Engineer: How does a small binder hold a surface where acidic side chains sit among histidines, a strand and a few greasy residues? The positive charges needed for the acids are not what the greasy patches want. The target here is the IrrE N-terminal-like domain-containing protein, known from a marine sediment metagenome.
Target sequence: MKRFVLPKKIKLPGGFNIKVGEVALTNDETSNWSYDMQGNGVIQLKKGMTQAQQKYSFSHELLHAVADYHHFMITQGGTR
The binder is a nanobody, numbered straight along its chain, and it begins as follows.
Starting sequence: QVQLQESGGGLVQPGGSLRLSCAASGFTDSINKMRWYRQAPGEEREFVAFIRVRYGETNYADSVKGRFTISRDNGKNTLYLQMNSLKPEDTAVYFCVANLYSGGTSWGQGTQVTVSS

Computed backbone of the complex, before any changes:
């Protein structure tokens, strides 16, 4: 049986780096993602979720992070 | 920064409807999520609904599911909360909130909704 293990870092092509952590989210969220507009992102998951909830929330938030990053690269001229 | 201005609050009878508006200005492209919170006298602020701005993905508090709808105008920086089948327990000051990608948060000043027979 393999248990889901939350990664601490994700490195993506183009210098896009994401830190991942569990925090006390207080805005009725299970996850959030933030981005400094310079290639550095943070995915935050709510403390105290089950493994199944963590797996879903992490995967869901990662999809938003990738889509948002791609959007910012296109609209802000990207890095060349 | 982002500035938020709510409108559309008022007095309504039980079973009635209201539509709240929240106009956003400033760096609106930096907004990740927008939310409605409410606060009744003597109570803590309560989550009502949020929307992920770029994706239209929504979430609702159980107490308002099926009665309230969060939405945004096409091509405008205006957030709406359509409130149907209003109950006395929906009486509160309603706040519009914007969460930025950078992690910052902006709040409106609130608009009063009163549901009374």
């Amino acid at each position: 049986m393999k248990r889901f293990v939350l990664p601490k870092k994700i490195k993506l092509p183009g210098g896009f780096n994401i830190k991942v952590g569990e925090v006390a989210l207080t805005n009725d969220e299970t996850s959030n993602w933030s981005y400094d507009m310079q290639g550095n992102g943070v995915i935050q998951l709510k403390k105290g979720m089950t493994q199944a909830q963590q797996k879903y929330s992490f995967s869901h938030e990662l999809l938003h992070a990738v889509a948002d990053y791609h959007h910012f690269m296109i609209t802000q001229g990207g890095t060349r | 920064q982002v500035q938020l201005q709510e409108s559309g609050g008022g007095l309504v009878q039980p079973g009635g409807s209201l539509r709240l508006s929240c106009a956003a200005s400033g760096f609106t492209d930096s907004i990740n999520k927008m939310r409605w919170y409410r606060q009744a006298p003597g109570e803590e602020r309560e989550f009502v609904a949020f929307i992920r701005v770029r994706y239209g993905e929504t979430n609702y508090a159980d107490s308002v599911k099926g009665r309230f709808t969060i939405s945004r105008d096409n091509g405008k920086n205006t957030l709406y909360l359509q409130m149907n089948s209003l109950k006395p327990e929906d009486t509160a000051v309603y706040f519009c909130v914007a969460n930025l990608y950078s992690g910052g948060t902006s709040w409106g000043q609130g608009t009063q909704v009163t549901v009374s027979s």

Analyst: Everything said here about structure or binding is computed, not measured. In the starting model, the nanobody's CDR1 works at the target's loop acids: K33 has a salt bridge with E29, and R35 has salt bridges with D28 and E29. In CDR2, R52 pairs with the target's E61 and R54 with its D68, while Y55 hydrogen-bonds to D68 and E57 to H60 and H64. In CDR3, Y101 packs on W33, D68 and F72 of the target, hydrogen-bonds to D68, and shares a backbone-to-backbone hydrogen bond with Y35.

Engineer: Trial 1 combines R54V in CDR2 with Y101P in CDR3. What happens?

Analyst: Predicted binding is far weaker, so the starting design stays the best design so far. R54 had its salt bridge with the target's D68 and also packed on H71; Y101 was the CDR3 anchor. The model finds no reliable placement for the variant. A likely reason is that valine has no charge to offer D68 and proline no aromatic ring, though the pair can't be separated.

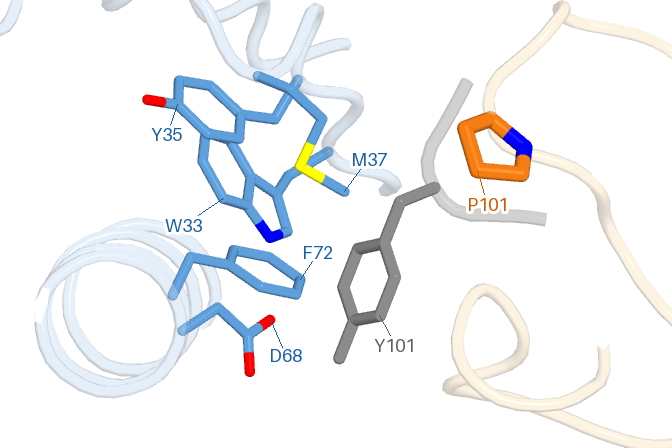
Close-up of Y101P laid onto the earlier design's pose, near target residues W33, Y35, M37, D68 and F72, with the old side chain gray, the new one orange and the target blue. Throughout, dashed lines are the polar contacts of just the one model drawn; the description keeps to bonds found in a majority of the models.

Engineer: Trial 2 keeps a ring at 101: Y101F, alongside R54D.

Analyst: This is a much poorer predicted binder, and neither substitution is kept. F101 could still offer its ring to the target's W33 and F72, but it lacks the hydroxyl of tyrosine. R54D puts a negative charge where a positive one met D68. Repulsion between the two acids probably contributes, but again no trustworthy pose emerges to show what each change does.

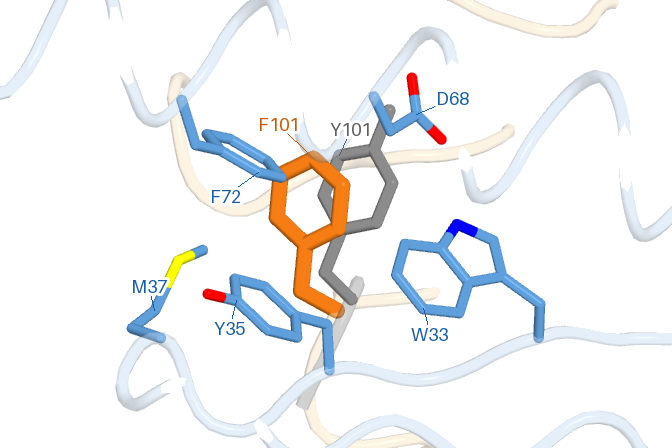
Close-up of Y101F laid onto the earlier design's pose, with target residues W33, Y35, M37, D68 and F72.

Engineer: In trial 3, Y101 stays. The substitutions are R54L in CDR2 and G103Y in CDR3, where G103 only comes near the target's S34.

Analyst: It ranks far lower in the prediction, and the starting design remains in front. Leucine can be greasy beside the target's H71 but cannot form a salt bridge with D68, which may be part of the problem. The larger Y103 may also be hard to fit. With the binding pose unresolved, the blame can't be divided.

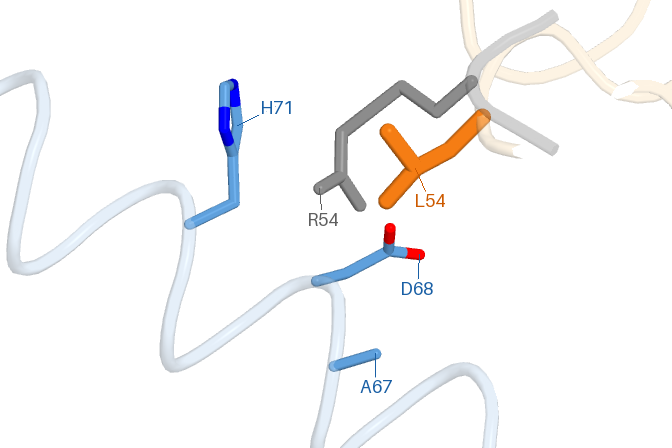
Close-up of R54L laid onto the earlier design's pose, with target residues A67, D68 and H71.

Engineer: Trial 4 makes four substitutions: S30Y and R35K in CDR1, S102F and T105L in CDR3. S30 and T105 have no steady contact with the target, and S102 has only a slight one.

Analyst: This one comes out ahead in the prediction, by a plain margin, and all four substitutions are carried forward. Y30 now packs on the target's M37, a sensible match of an aromatic ring with a greasy side chain. K35 keeps the salt bridge with E29 but loses the one with D28. F102 has only a marginal contact with Y35, and L105 has none. Y30 offers the clearest new contact, but the gain belongs to the group.

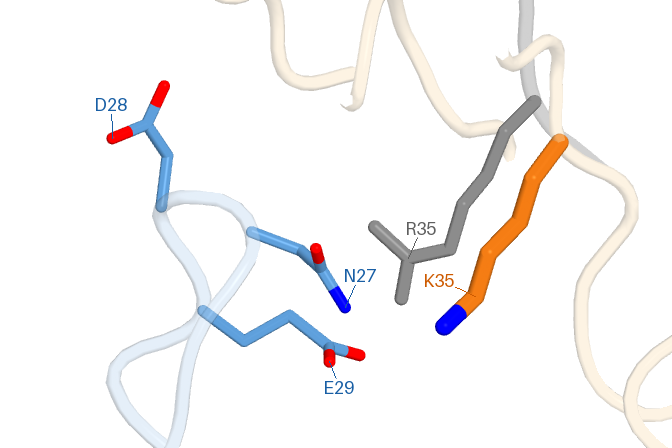
Close-up of R35K, with target residues N27, D28 and E29.

Engineer: Trial 5 goes to the two CDR2 arginines, with R52K and R54A.

Analyst: Predicted binding is much weaker, and both arginines stay. R52 had a salt bridge with the target's E61 and packed on H64; R54 paired with D68 and packed on H71. Lysine at 52 preserves the charge, whereas alanine at 54 has none, so the unpaired D68 is a plausible weak point. The variant has no dependable modelled pose to confirm that.

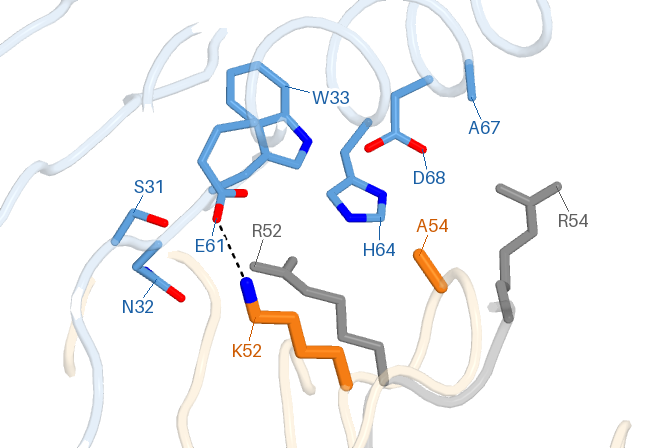
Close-up of R52K and R54A, with target residues S31, N32, W33, E61, H64, A67 and D68.

Engineer: Trial 6 changes two tyrosines, Y55F in CDR2 and Y101H in CDR3. Both hydrogen-bond to the target's D68.

Analyst: The variant is predicted to bind far more weakly, so both tyrosines remain. Here the model does give a pose. F55 packs only on H64, having lost its contacts with A67 and D68. H101 packs on Y35 and makes a backbone hydrogen bond to S34, but no longer reaches M37, D68 or F72. Losing both tyrosine hydroxyls beside D68 probably hurts. K35 also gives up its salt bridge with E29.

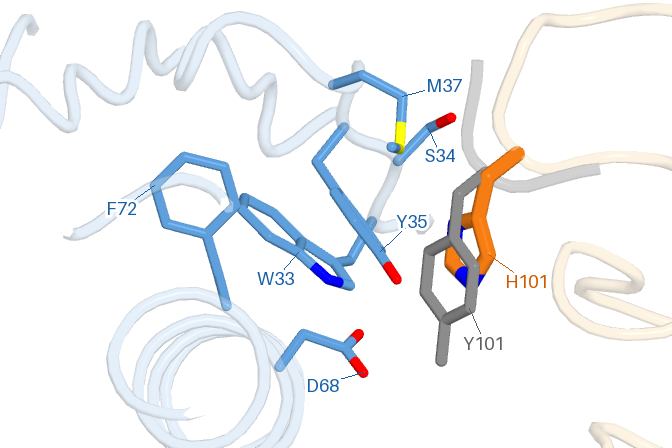
Close-up of Y101H, with target residues W33, S34, Y35, M37, D68 and F72.

Engineer: Would a bigger ring at 101 do? Trial 7 has Y101W, together with F50I, R54L and Y55E in CDR2.

Analyst: It ranks far below the best design so far, which is unchanged. Tryptophan keeps an aromatic surface for the target's W33, M37 and F72, but three other substitutions come with it. Y55E brings a negative charge to D68 just as R54L removes the positive one, a combination likely to be unfavorable. No stable placement is predicted, so W101 isn't judged on its own.

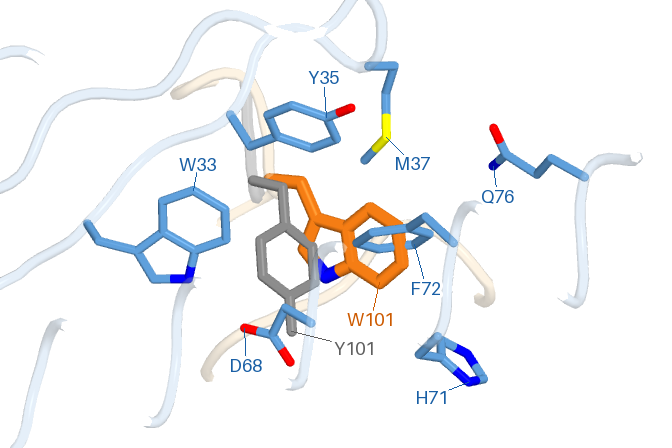
Close-up of Y101W laid onto the earlier design's pose, with target residues W33, Y35, M37, D68, H71, F72 and Q76.

Engineer: Trial 8 is R54Y with E57T, both in CDR2. E57 hydrogen-bonds to the target's H60 and H64.

Analyst: Predicted binding drops by a large margin, and R54 and E57 are retained. A tyrosine could stack near H71, but it can't supply the charge that R54 gives D68. Threonine is shorter than glutamate and uncharged, so it is probably a poorer partner for the two histidines. The model is too unsure of the complex to say which loss matters more.

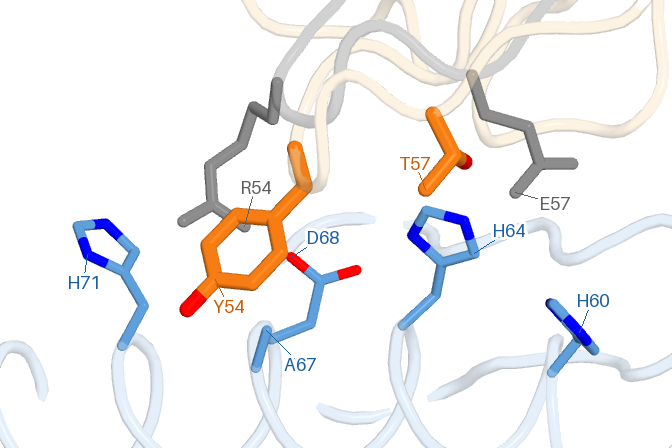
Close-up of R54Y and E57T, with target residues H60, H64, A67, D68 and H71.

Engineer: For trial 9, the substitutions are N32Y in CDR1 and Y101T in CDR3. The binder's N32 hydrogen-bonds to the backbone of the target's W33.

Analyst: The result is a far poorer predicted binder, and neither is adopted. T101 has a hydroxyl but no ring to pack on W33, M37 and F72, which is a likely cost. Y32 is much larger than the asparagine it replaces. Once more the interface is not confidently modelled, so their shares stay unknown.

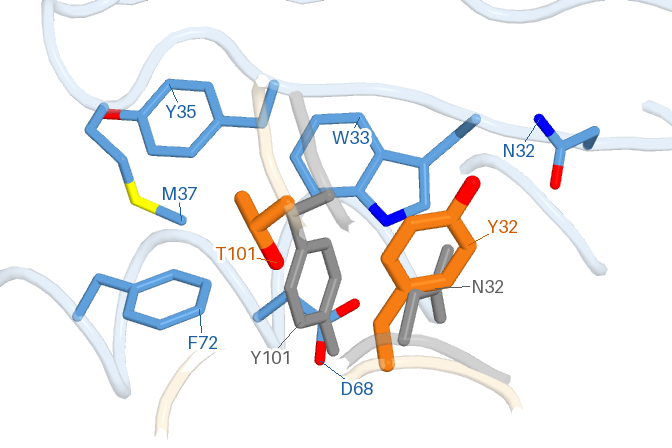
Close-up of Y101T and N32Y laid onto the earlier design's pose, with target residues N32, W33, Y35, M37, D68 and F72.

Engineer: Trial 10 adds two positive charges: Y30R in CDR1 and N59R in CDR2. N59 lies close to the target's D28.

Analyst: It falls far behind in the prediction, so Y30 and N59 stay. An arginine near D28 looks reasonable on charge alone. At 30, though, the contact is with M37, where a charged side chain is probably a worse match than an aromatic one. The model offers no firm pose, and the two effects can't be told apart.

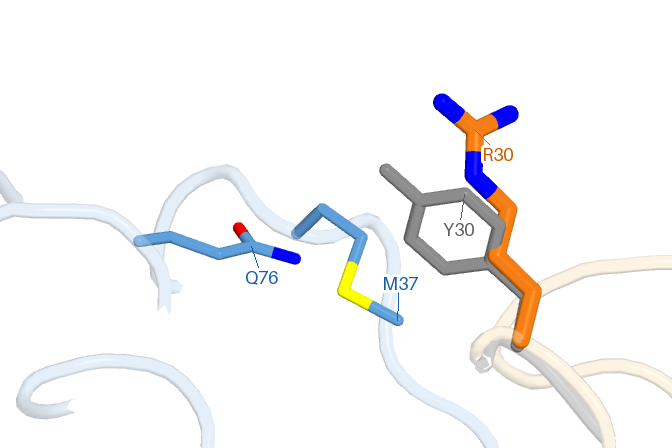
Close-up of Y30R laid onto the earlier design's pose, with target residues M37 and Q76.

Engineer: Trial 11 pairs R54N with Y55F, both in CDR2 and both facing the target's D68.

Analyst: Predicted binding is again much weaker, with no change to the best design so far. Asparagine is polar but uncharged, and phenylalanine lacks the hydroxyl. D68 therefore probably loses a salt bridge and a hydrogen bond together. The complex isn't placed with any confidence, so that remains an inference.

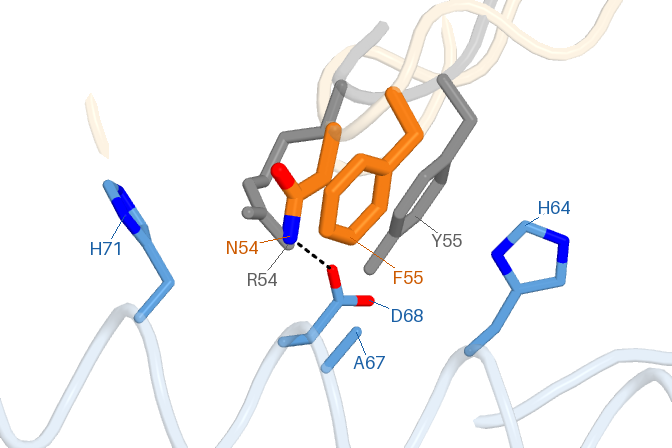
Close-up of Y55F and R54N, with target residues H64, A67, D68 and H71.

Engineer: In trial 12, T28V falls in CDR1 and N99E in CDR3. T28 has no steady contact, and N99 only grazes the target's N32.

Analyst: The variant is predicted to bind more tightly, by a plain margin, and V28 and E99 both go forward. Their own contacts hardly change, so they don't explain the gain. Elsewhere, K35 exchanges its salt bridge with E29 for a hydrogen bond to N27, F50 packs on N27, and E57 packs on H64. F47 loses D28, and R52 no longer packs on H64.

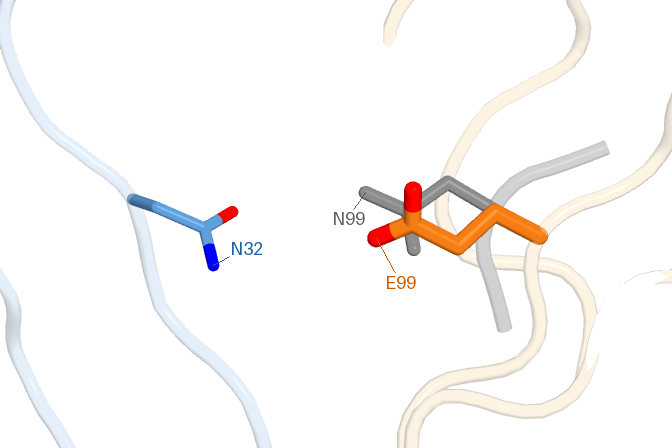
Close-up of N99E, with target residue N32.

Engineer: Trial 13 has four substitutions: Y30H in CDR1, F50L and N59T in CDR2, and Y101R in CDR3.

Analyst: It is a poorer predicted binder, though the drop is smaller than most so far, and none of the four is kept. H30 loses M37 and F72 of the target. L50 still packs on N27 and E29, while T59 keeps its packing on D28 but not its hydrogen bonds. R101 packs on D36, giving up Y35, M37, D68 and F72. Trading an aromatic ring for a charge probably costs the greasy contacts, and a new salt bridge from R52 to E29 doesn't make up the difference.

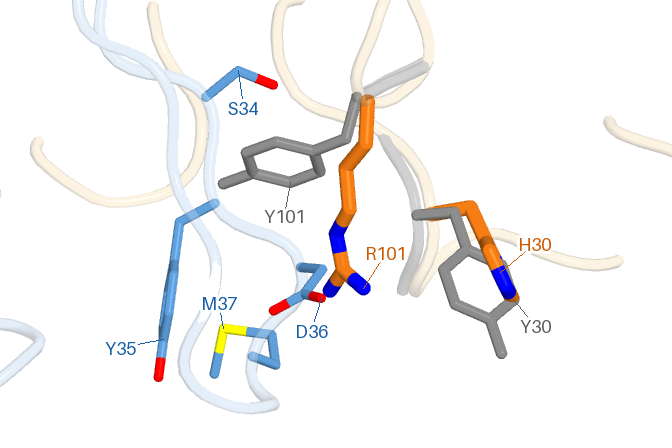
Close-up of Y101R and Y30H, with the old binder laid onto the new pose and target residues S34, Y35, D36 and M37.

Engineer: Trial 14 returns to tryptophan with Y101W, now beside F50N, R54H and Y55K in CDR2.

Analyst: Predicted binding is far weaker, and the earlier residues stay at all four positions. K55 brings a positive charge towards the target's D68, but R54's full charge is gone. N50 also gives up the ring that packed on N27 and E29. Losing so much aromatic and charged contact in CDR2 is a plausible cause, yet without a credible pose W101 can't be singled out.

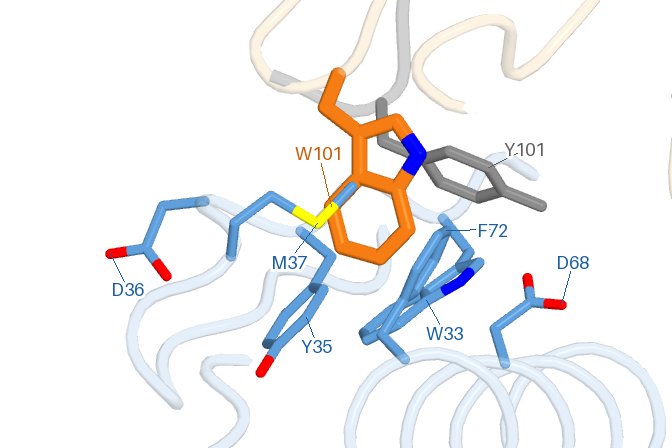
Close-up of Y101W laid onto the earlier design's pose, with target residues W33, Y35, D36, M37, D68 and F72.

Engineer: Trial 15 takes D29G in CDR1 and F50R in CDR2. The binder's D29 hydrogen-bonds to the target's H71.

Analyst: This ranks far lower, so D29 and F50 remain. Glycine has no side chain with which to reach H71, a probable loss. R50 might be expected to suit the nearby acid E29, but any such benefit doesn't rescue the pair. The predicted pose is too uncertain to say more.

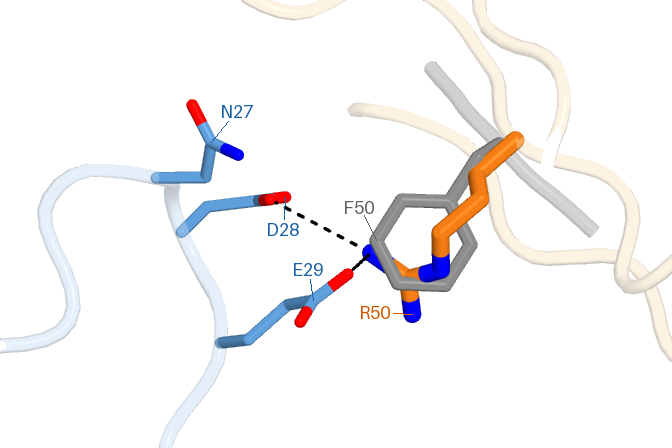
Close-up of F50R, with target residues N27, D28 and E29.

Engineer: Does Y30 need its hydroxyl? Trial 16 tries Y30F in CDR1, along with R52G in CDR2.

Analyst: The pair is a far poorer predicted binder, and the best design so far keeps Y30 and R52. F30 retains the ring that could pack on the target's M37 and F72. G52, by contrast, has no side chain to pair with E61, so losing that salt bridge is the likelier problem. With no clear pose, the hydroxyl question stays open.

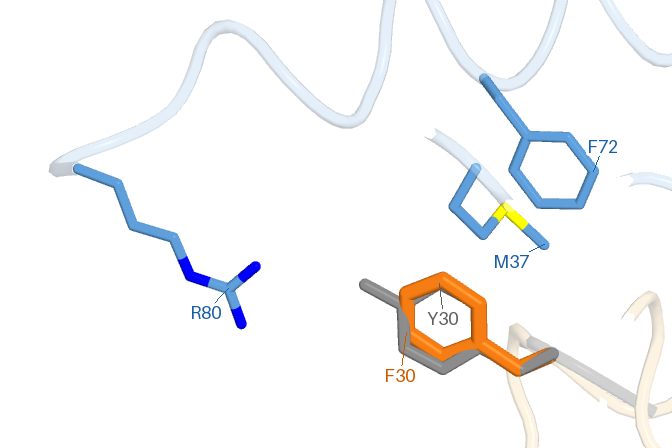
Close-up of Y30F laid onto the earlier design's pose, with target residues M37, F72 and R80.

Engineer: Trial 17 tests Y30F again, this time with N32Y, also in CDR1.

Analyst: It comes out behind in the prediction, by a plain margin rather than a large one, and both are dropped. F30 still packs on M37 and F72. Y32 packs on W33 and hydrogen-bonds to the target's own N32, but loses the bond to W33's backbone. R52 even gains a salt bridge with E29. The contacts don't clearly explain the lower rank.

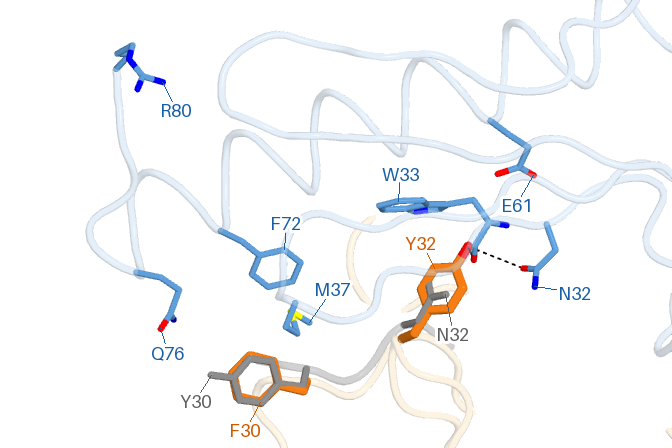
Close-up of Y30F and N32Y, with target residues N32, W33, M37, E61, F72, Q76 and R80.

Engineer: Trial 18 has V28T, which restores the starting residue in CDR1, and F102T in CDR3. F102 shares a backbone-to-backbone hydrogen bond with the target's Y35.

Analyst: Predicted binding is stronger, by a plain margin, and both substitutions are accepted. T102 keeps the backbone bond with Y35 and now packs on D36, where a small polar residue probably suits the acid better than phenylalanine. T28 still has no steady contact. The gain can't be assigned to either one alone.

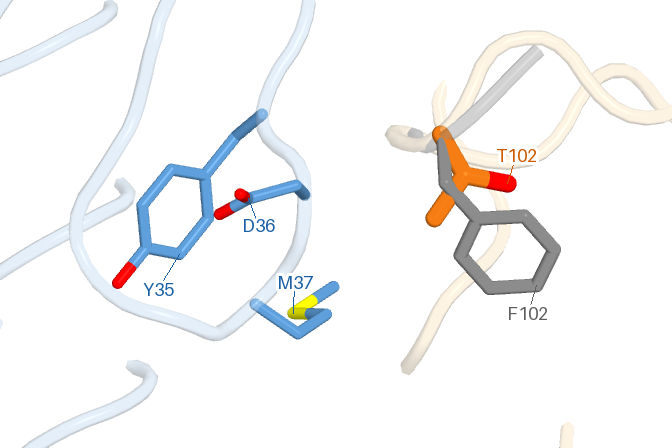
Close-up of F102T, with target residues Y35, D36 and M37.

Engineer: So which design ends up on top?

Analyst: The product of trial 18 is the overall best, and it ranks far above the start. It differs by S30Y, R35K, N99E, S102T and T105L.
Final sequence: QVQLQESGGGLVQPGGSLRLSCAASGFTDYINKMKWYRQAPGEEREFVAFIRVRYGETNYADSVKGRFTISRDNGKNTLYLQMNSLKPEDTAVYFCVAELYTGGLSWGQGTQVTVSS

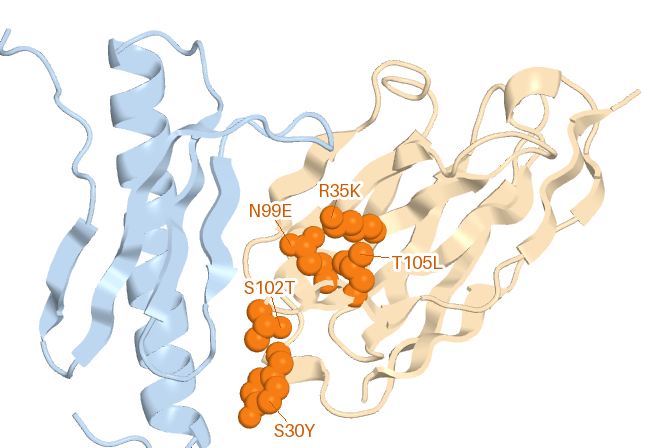
The whole final complex, with the target pale blue, the binder pale orange, and the side chains that differ from the start shown as orange spheres.

Engineer: What does this target want from a binder?

Analyst: The predictions favor positive charge towards the target's acids. R54 faces D68 and H71, and every replacement tried, whether greasy, small, polar, aromatic or acidic, went with a large predicted loss. R52 pairs with E61, and K33 with E29. At 35, lysine is carried in the best design, where it hydrogen-bonds to N27.

They also favor tyrosine at 101, which combines a ring for M37 and F72 with a hydroxyl near D68. Proline, phenylalanine, histidine, tryptophan, threonine and arginine all appeared in losing combinations. Y55 likewise serves H64 and D68, and its phenylalanine, glutamate and lysine versions all lost. An aromatic residue at 30 suits M37 and F72; phenylalanine keeps that packing, but its trials also lost.

Polar side chains look worth keeping at 29 for H71, at 32 for the backbone of W33, at 57 for H60 and H64, and at 59 for the backbone of D28. F50 is best left aromatic beside N27 and E29, and a small polar residue at 102 fits near D36. E99 and L105 are part of the best design, but their contacts don't show why.

The things to avoid are acids facing D68, uncharged residues at 54, and charge in place of the rings at 30 and 101. The binder's own D62 also lies near the target's D28, an untested clash of like charges. Every trial changed at least two residues, so each of these lessons is a predicted preference, not a proven effect of one position.